The target is a bacterial polymer-forming cytoskeletal protein: MQPSIGPESQKFSLFGKGSKIKGTFYLKGVTRLSSIVEGEIIMEDDEDLSIEREGEVKGLIKCFNLNIYGKLEGEIEARGKVTIYPSATFLGKINAQSISIHPGAQINMEGHTLL

The starting antibody Fv, numbered sequentially along its heavy (HC) and light (LC) chains: VH: EVQLVQSGAEVKKPGSSVKVSCKASGGTFGTYFTNWVRQAPGQGLEWMGGILAIVGKTNYAQKFQGRVTITADESTSTAYMELSSLRSEDTAVYFCARPHYEDREIEVIWGQGTMVTVSS VL: QSVLTQPPSASGTPGLRVTISCSGSSSNIGRHWVNWYQHLPGTAPKLLIHSNNKRPSGVPDRFSGSKSGTSASLAISGLQSEDEADYYCAANDEKLWATVFGGGTKLTVL

Modelled complex:
Amino acid sequence: MQPSIGPESQKFSLFGKGSKIKGTFYLKGVTRLSSIVEGEIIMEDDEDLSIEREGEVKGLIKCFNLNIYGKLEGEIEARGKVTIYPSATFLGKINAQSISIHPGAQINMEGHTLL
Amino acid sequence: EVQLVQSGAEVKKPGSSVKVSCKASGGTFGTYFTNWVRQAPGQGLEWMGGILAIVGKTNYAQKFQGRVTITADESTSTAYMELSSLRSEDTAVYFCARPHYEDREIEVIWGQGTMVTVSS
Amino acid sequence: QSVLTQPPSASGTPGLRVTISCSGSSSNIGRHWVNWYQHLPGTAPKLLIHSNNKRPSGVPDRFSGSKSGTSASLAISGLQSEDEADYYCAANDEKLWATVFGGGTKLTVL
Repeated sequence: MQPSIGPESQKFSLFGKGSKIKGTFYLKGVTRLSSIVEGEIIMEDDEDLSIEREGEVKGLIKCFNLNIYGKLEGEIEARGKVTIYPSATFLGKINAQSISIHPGAQINMEGHTLL
Repeated sequence: EVQLVQSGAEVKKPGSSVKVSCKASGGTFGTYFTNWVRQAPGQGLEWMGGILAIVGKTNYAQKFQGRVTITADESTSTAYMELSSLRSEDTAVYFCARPHYEDREIEVIWGQGTMVTVSS
Repeated sequence: QSVLTQPPSASGTPGLRVTISCSGSSSNIGRHWVNWYQHLPGTAPKLLIHSNNKRPSGVPDRFSGSKSGTSASLAISGLQSEDEADYYCAANDEKLWATVFGGGTKLTVL
């Protein structure tokens, strides 16, 4: 059973399948991306960000925790954990405290972490 | 509780190599970059490089490129740093360090340090 | 020279406040988070501040951090004799693709 996503939870962002957007986005609340995003996604809190299976991001992500089920090309700057699931494709650079990569993921990356 | 335990002190001659080990206990290993940082007498901290064991990816500071080799063995949860063509200025305490992340808490775990002395 | 610039020394009076500066550039502090370390001779460094201004568990709230532009600052209030140590700022540098440290500040408590 999925958590409720409705008006009463106003601290939530959902970018729906079929949309293509471009720019710099400053977001708060748990965020799920099923759209195609070109540019920068900057989480302004410590809530989880997910790139869903239909989601594609090209550019920069700054966040706390990131879950990748879809496609990402570019740079990740995460203060917490990045998890790359079997359906995911990631190409680029990743800066995170912890990097978990599930078997099946298509990865070409350079990684680092802040000491 | 996660700990990093390093191999013991070493005395080396110029031109030789040293290989320092760093064993992680009490936690996960491969999802964290294990970093190497050194401190020469009277000097500050200097990052040398690191490795993410689950994919075997390394990142080396430009100063040490060509002289440092960092490896990891997931089966023993151990990272290694080998520094070749040693000079007297390589005399330093060598630390391994890595982030730790659990329940949204961020920490950095350091080994106890390994003194490497390079002298004729 | 270190990529991040710190004063080589600082001093403070017990019970009062001291600050330690850390100056960088747009490729490091201006773009990335700043960590601070306390380093007592003969021991391993200890993380005091991560993510510019956050304290790990077990670090007293008299330690605080801040960042503005390409500079960062560590503040210690209620200064105590055990705070006498070396202090280092650290950040990732985008151009070097590396972690860079400041040169360290030796804090003396008088």

Every structure and binding effect described here is a computational prediction, not a measurement.

## LC 92 and 99

LC Asn92 hydrogen-bonds to the target's Asn95 and His112, and LC Thr99 also bonds to His112. Should we expect LC asparagine 92 to serine, with LC threonine 99 to histidine, to leave binding intact?

Predicted binding changes greatly for the worse, and no reliable complex emerges. Shortening one partner of His112 while enlarging another may spoil the fit around it.

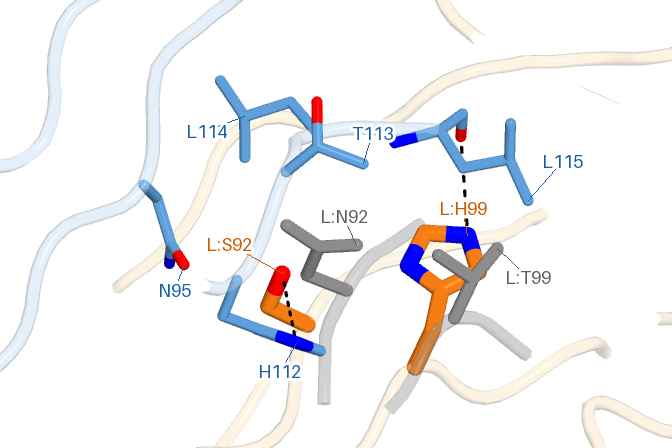
LC asparagine 92 to serine and threonine 99 to histidine near target Asn95 and His112, with old side chains gray, new ones orange and target residues blue. Here and below, any dashes link polar atoms that lie close in one sampled model; the text follows the consensus of the predictions, so the two can differ.

## HC 59, 99 and 101, LC 99

HC Asn59 grazes target Gly111 and His112, HC Pro99 rests on Gln97 and Thr113, and HC Tyr101 covers Phe64, Gly80 and Lys81 while bonding to Asn65. Is association less stable with HC asparagine 59 to threonine, proline 99 to histidine and tyrosine 101 to glutamate, plus LC threonine 99 to tryptophan beside His112?

Yes, far less stable by prediction, with no dependable structure. Crowding is plausible, but the four mutations cannot be separated.

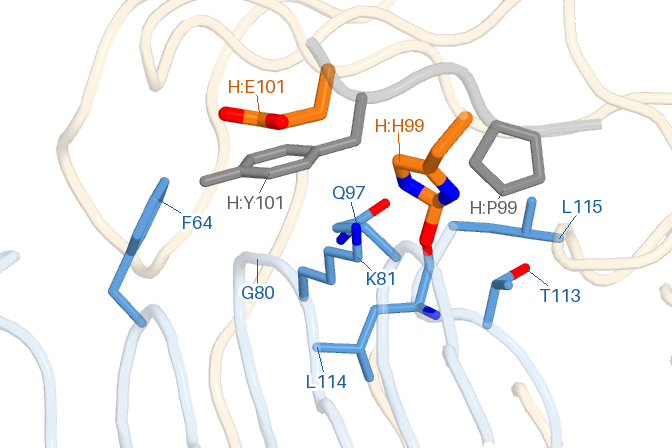
HC proline 99 to histidine and tyrosine 101 to glutamate near target Phe64, Gln97 and Thr113.

## LC 94 and 99

LC Glu94 sits near the like charges of target Glu75 and Glu77. Would LC glutamate 94 to arginine, with His112's partner LC threonine 99 changed to valine, give us a better binder?

No, a predicted equivalent. Arginine forms a salt bridge with Glu75 but approaches the positive Lys93, while valine loses the bonds to His112. Gains and losses may cancel.

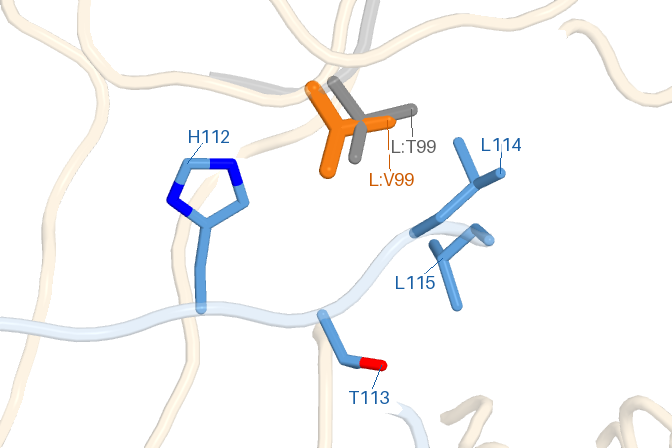
LC threonine 99 to valine near target His112 and Thr113.

## HC 104, LC 98

HC Arg104 pairs with target Asp48, bonds to the Asp46 backbone and leans on Phe64. LC Ala98 just brushes His112. Would you call HC arginine 104 to leucine, with LC alanine 98 to proline, a gain or a loss?

A predicted loss. Proline settles against His112, but leucine keeps only the Phe64 contact. This acidic target loop probably prefers a positive partner.

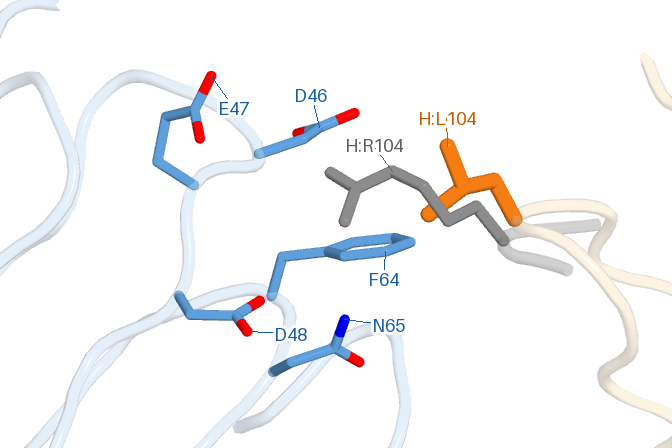
HC arginine 104 to leucine near target Asp46, Asp48 and Phe64.

## LC 35 and 99

LC Asn35 touches target Leu114 and Leu115 and bonds to the latter's backbone. How is the favourability of binding affected by LC asparagine 35 to methionine, with LC threonine 99 to alanine beside His112?

It goes down in the prediction. Methionine touches only Leu115, and alanine has no lasting contact. Losing hydrogen bonds at both places is the likely cost.

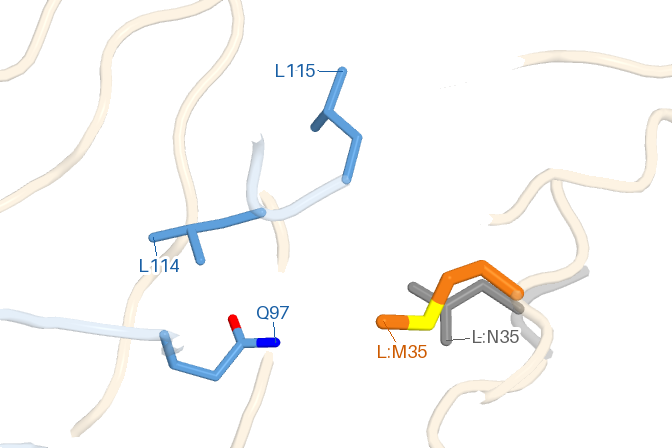
LC asparagine 35 to methionine near target Leu114 and Leu115.

## HC 99 and 104

Recall that HC Pro99 lies against target Gln97 and Thr113, and HC Arg104 pairs with Asp48. Should binding survive HC proline 99 to arginine and arginine 104 to glutamine unchanged?

No, it is predicted to be far worse, and the complex cannot be modelled reliably. A long side chain may not fit at HC 99, and glutamine cannot form a salt bridge.

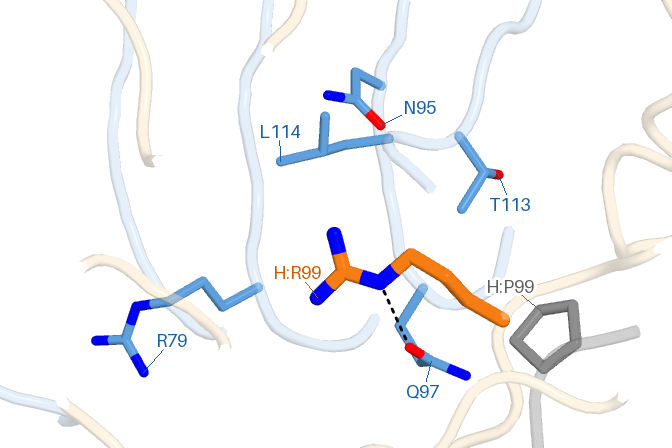
HC proline 99 to arginine near target Gln97 and Thr113.

## HC 33 and 101

HC Phe33 lies along target Gly111, His112 and Thr113, and HC Tyr101 against Phe64. Do HC phenylalanine 33 to arginine and tyrosine 101 to asparagine destabilise the association?

Yes, severely by prediction, leaving no trustworthy arrangement. Both replace an aromatic ring with a polar group, probably sacrificing hydrophobic packing.

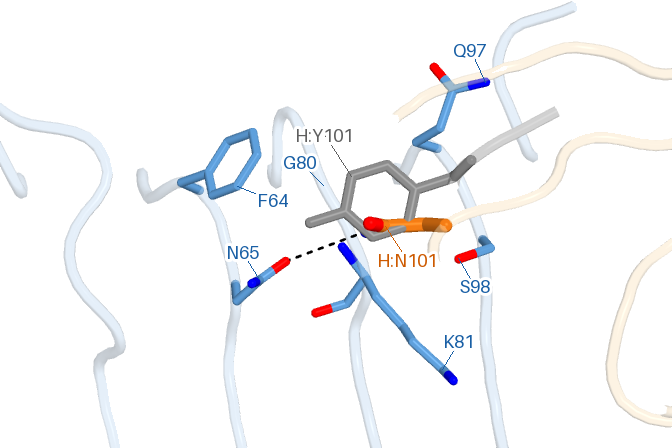
HC tyrosine 101 to asparagine near target Phe64, Asn65 and Lys81.

## HC 101, LC 54

Besides covering target Phe64, HC Tyr101 bonds to Asn65, while LC Lys54 skims Asp46 and Arg79. Would ordering HC tyrosine 101 to valine with LC lysine 54 to tyrosine get us a better binder?

Yes, by prediction, and this candidate becomes the running best. Valine gives up the Asn65 bond but keeps Phe64, Gly80 and Lys81 and adds Gln97, so a compact hydrophobe seems sufficient. The new tyrosine lies against Arg79, perhaps suiting it better than another positive charge.

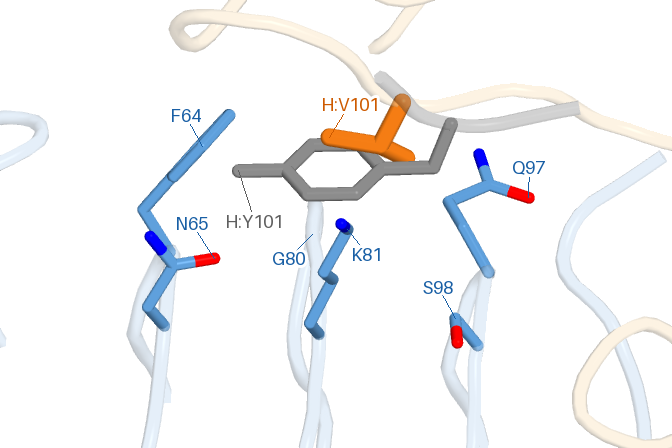
HC tyrosine 101 to valine near target Phe64, Gly80, Lys81 and Gln97.

## HC 106, LC 31, 54 and 97

HC Ile106 and LC Tyr54 contact target Arg79, LC Arg31 pairs with Glu75, and LC Trp97 spans Lys93, Asn95 and Glu110 through His112. What is your verdict on HC isoleucine 106 to threonine with LC arginine 31 to lysine, tyrosine 54 to threonine and tryptophan 97 to methionine?

Seemingly a large loss, with no credible complex predicted. Three of the mutations shrink packing surfaces, though none can be singled out.

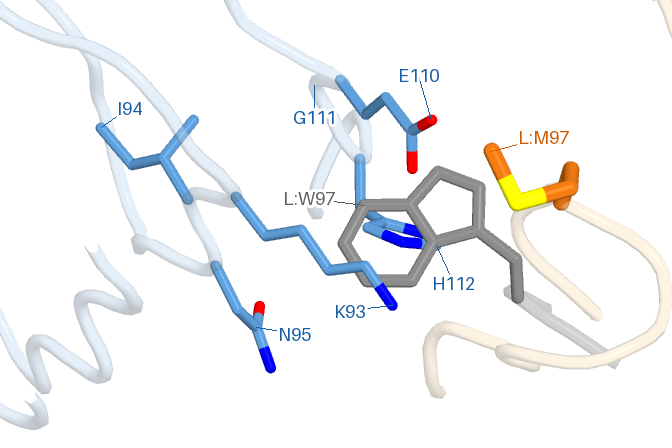
LC tryptophan 97 to methionine near target Lys93, Asn95 and His112.

## HC 54, LC 94

HC Ile54 rests on target Ser100 and Ile101. LC Glu94 now pairs with Lys93 but remains near Glu75. What do HC isoleucine 54 to asparagine and LC glutamate 94 to asparagine do to the favourability of binding?

It is predicted to rise, giving a new running best. HC Asn54 makes only light contact, and its neighbour HC Val55 takes up Ile101. LC Asn94 has no steady partner. Relief of repulsion from Glu75 may help, although the two mutations are not tested apart.

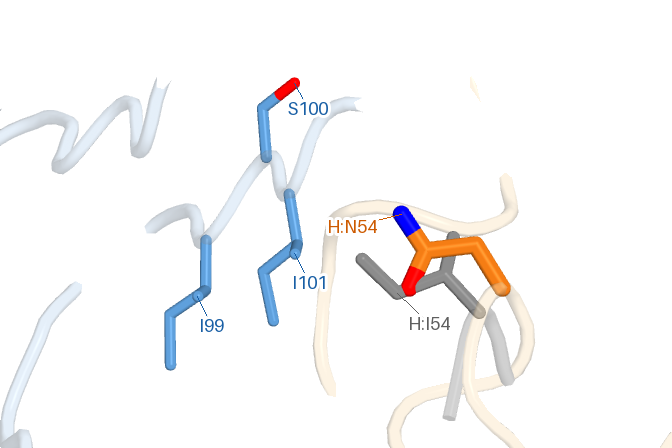
HC isoleucine 54 to asparagine near target Ile99, Ser100 and Ile101.

## HC 104, LC 33

HC Arg104 still pairs with target Asp48, and LC Trp33 covers Glu77, Ala78 and Arg79. Should we expect HC arginine 104 to lysine and LC tryptophan 33 to tyrosine to alter binding?

Predicted binding stays about the same, so neither is kept. Lysine retains the Asp46 bond and pairs with Glu47 instead, while tyrosine loses only Ala78. Preserving the charge and the ring probably preserves their roles.

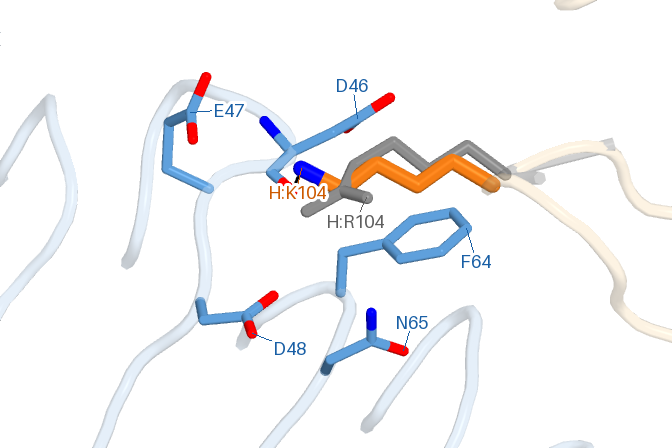
HC arginine 104 to lysine near target Asp46, Glu47 and Asp48.

## HC 100, LC 33

HC His100 has no lasting contact with the target. Does HC histidine 100 to aspartate, with LC tryptophan 33 to tyrosine over Glu77 to Arg79, loosen the association?

No, computed stability is much the same, and the running best stands. Aspartate also finds no partner, and tyrosine again holds Glu77 and Arg79, suggesting that the smaller ring is adequate.

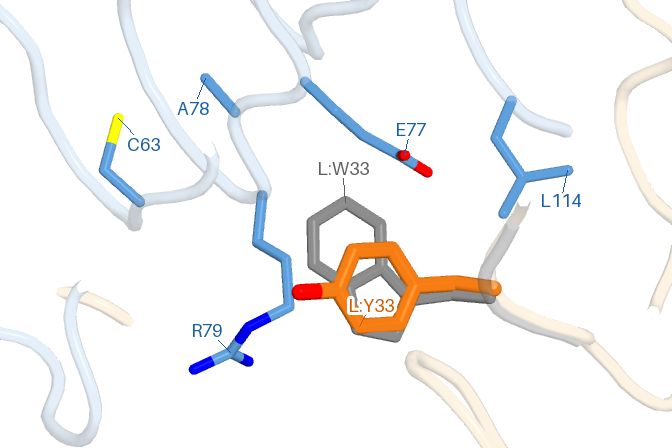
LC tryptophan 33 to tyrosine near target Glu77, Ala78 and Arg79.

## HC 35, LC 97

HC Asn35 touches target Leu115, and LC Trp97 stretches from Lys93 to His112. Would HC asparagine 35 to isoleucine with LC tryptophan 97 to alanine be a better binder to order?

No, a far worse one by prediction. Isoleucine adds Thr113, but alanine hardly reaches even His112. The loss of the broad ring is the likelier cause.

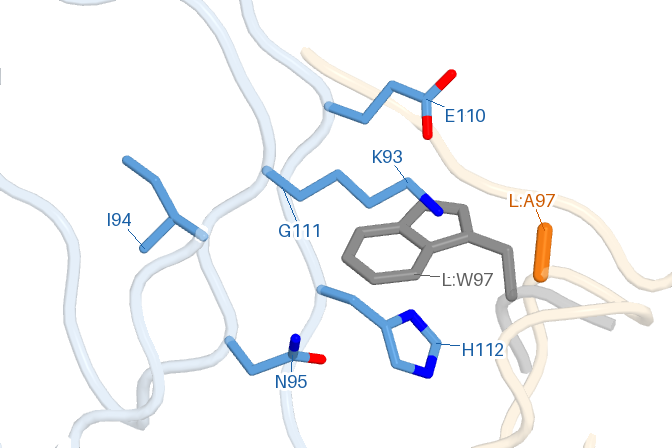
LC tryptophan 97 to alanine near target Lys93, Glu110 and His112.

## HC 33, LC 92

HC Phe33 lines target Gly111 to Thr113, and LC Asn92 bonds to Asn95 and His112. In your view, do HC phenylalanine 33 to leucine and LC asparagine 92 to tyrosine gain or lose?

They are predicted to lose. Leucine misses Gly111, and tyrosine touches Asn95 and His112 without bonding to either. Bulk seems a poor substitute for those hydrogen bonds.

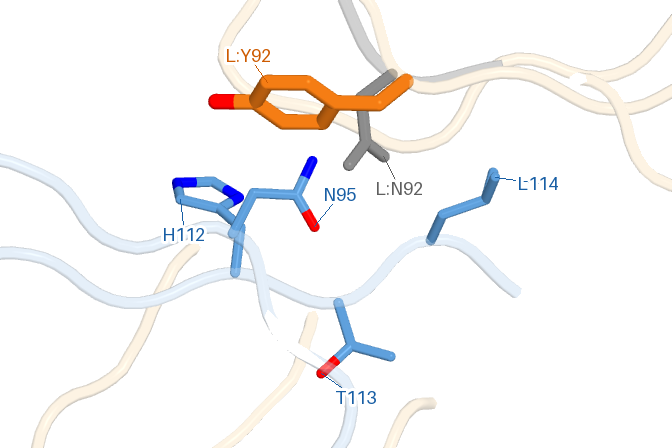
LC asparagine 92 to tyrosine near target Asn95, His112 and Leu114.

## HC 97, LC 32

HC Ala97 contacts target Leu115, and LC His32 bonds to Glu77. How does the favourability of binding respond to HC alanine 97 to tryptophan and LC histidine 32 to serine?

It falls in the model. Serine bonds to Asn95 instead. Tryptophan makes no steady contact, and HC Asn35 also loses Leu115, suggesting that the bulky ring displaces the target's tail.

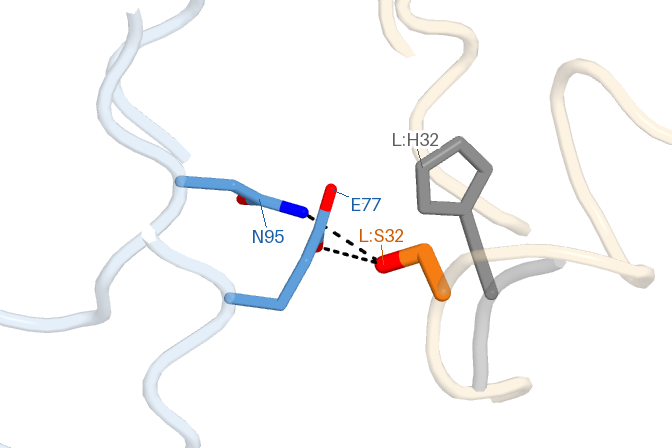
LC histidine 32 to serine near target Glu77 and Asn95.

## HC 52, 59 and 97, LC 35

HC Leu52 touches target Ile99, HC Asn59 now bonds to His112, and HC Ala97 and LC Asn35 hold Leu115. Will binding stay intact with HC leucine 52 to alanine, asparagine 59 to tyrosine and alanine 97 to serine, plus LC asparagine 35 to arginine?

No, it is predicted to worsen sharply. Tyrosine gains bonds to Glu110 and Gly111, but alanine releases Ile99, serine scarcely meets Leu115, and arginine loses the bond to its backbone. These losses probably outweigh the gain.

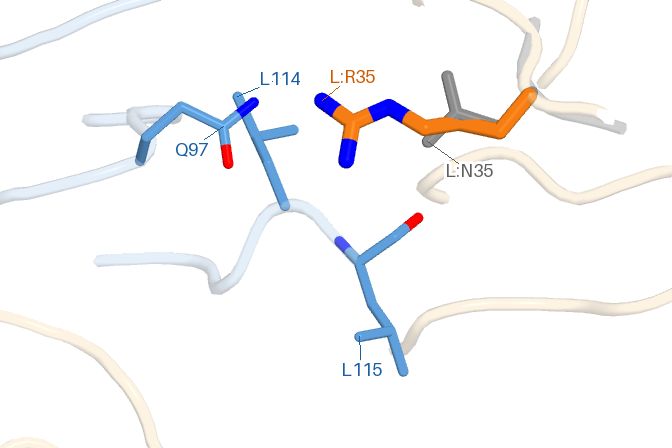
LC asparagine 35 to arginine near target Leu114 and Leu115.

## HC 57, 99, 104 and 108

HC Lys57 bonds to the target's Met109 backbone, HC Pro99 touches Gln97 and Thr113, HC Arg104 pairs with Asp48, and HC Val108 meets Leu115. Is association less stable with HC lysine 57 to isoleucine, proline 99 to glycine, arginine 104 to lysine and valine 108 to isoleucine?

No, it is predicted to be more stable, and all four are kept. The isoleucines lie against Met109 and Leu115, glycine only brushes Gln97, and lysine pairs with both Glu47 and Asp48. Better hydrophobic and charge matching may explain it, though the earlier candidate carrying this lysine brought no gain.

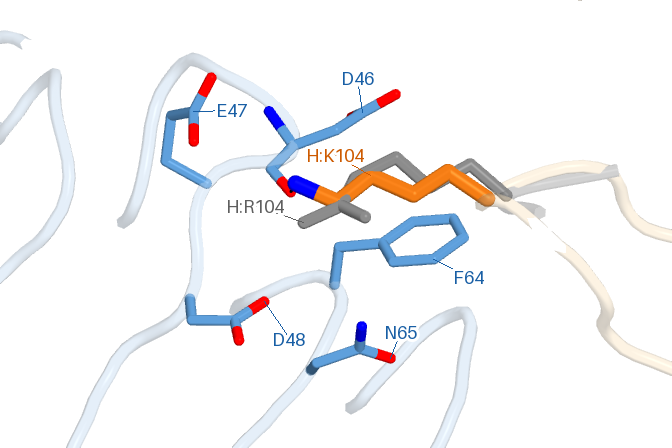
HC arginine 104 to lysine near target Asp46, Glu47, Asp48 and Phe64.

## What the target wants

That candidate is the best overall, with a confidently modelled interface and predicted binding far better than at the start: VH: EVQLVQSGAEVKKPGSSVKVSCKASGGTFGTYFTNWVRQAPGQGLEWMGGILANVGITNYAQKFQGRVTITADESTSTAYMELSSLRSEDTAVYFCARGHVEDKEIEIIWGQGTMVTVSS VL: QSVLTQPPSASGTPGLRVTISCSGSSSNIGRHWVNWYQHLPGTAPKLLIHSNNYRPSGVPDRFSGSKSGTSASLAISGLQSEDEADYYCAANDNKLWATVFGGGTKLTVL

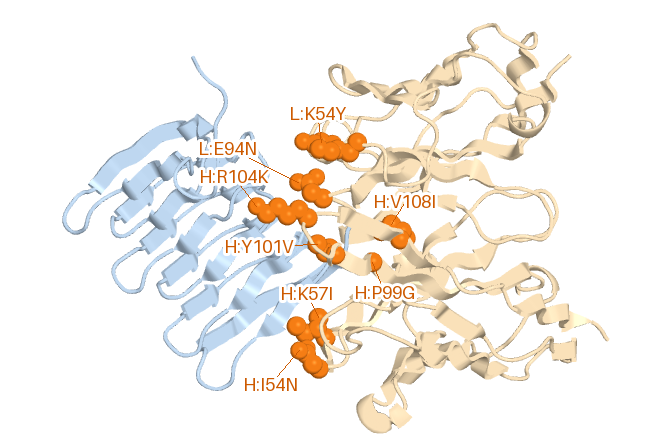
The whole final complex, with the target pale blue, the binder pale orange and side chains that differ from the start as orange spheres.

The predictions favor a close hold on the target's C-terminal stretch. That means aromatic rings at HC 33 and LC 97 around Gly111 and His112, small hydrogen-bonding side chains at LC 92 and LC 35, and hydrophobes at HC 52, 57 and 108 for Ile99, Met109 and Leu115.

Elsewhere they favor a positive charge at HC 104 for the acidic loop, a hydrophobe at HC 101 for Phe64, and rings at LC 33 and LC 54 against Arg79. A neutral residue appears to suit LC 94, between the target's opposite charges.

Since the mutations always come in groups, each preference is an inference. The predictions argue against bulk at HC 97, HC 99 and LC 99, against shrinking LC Trp97, and against removing the charge at HC 104.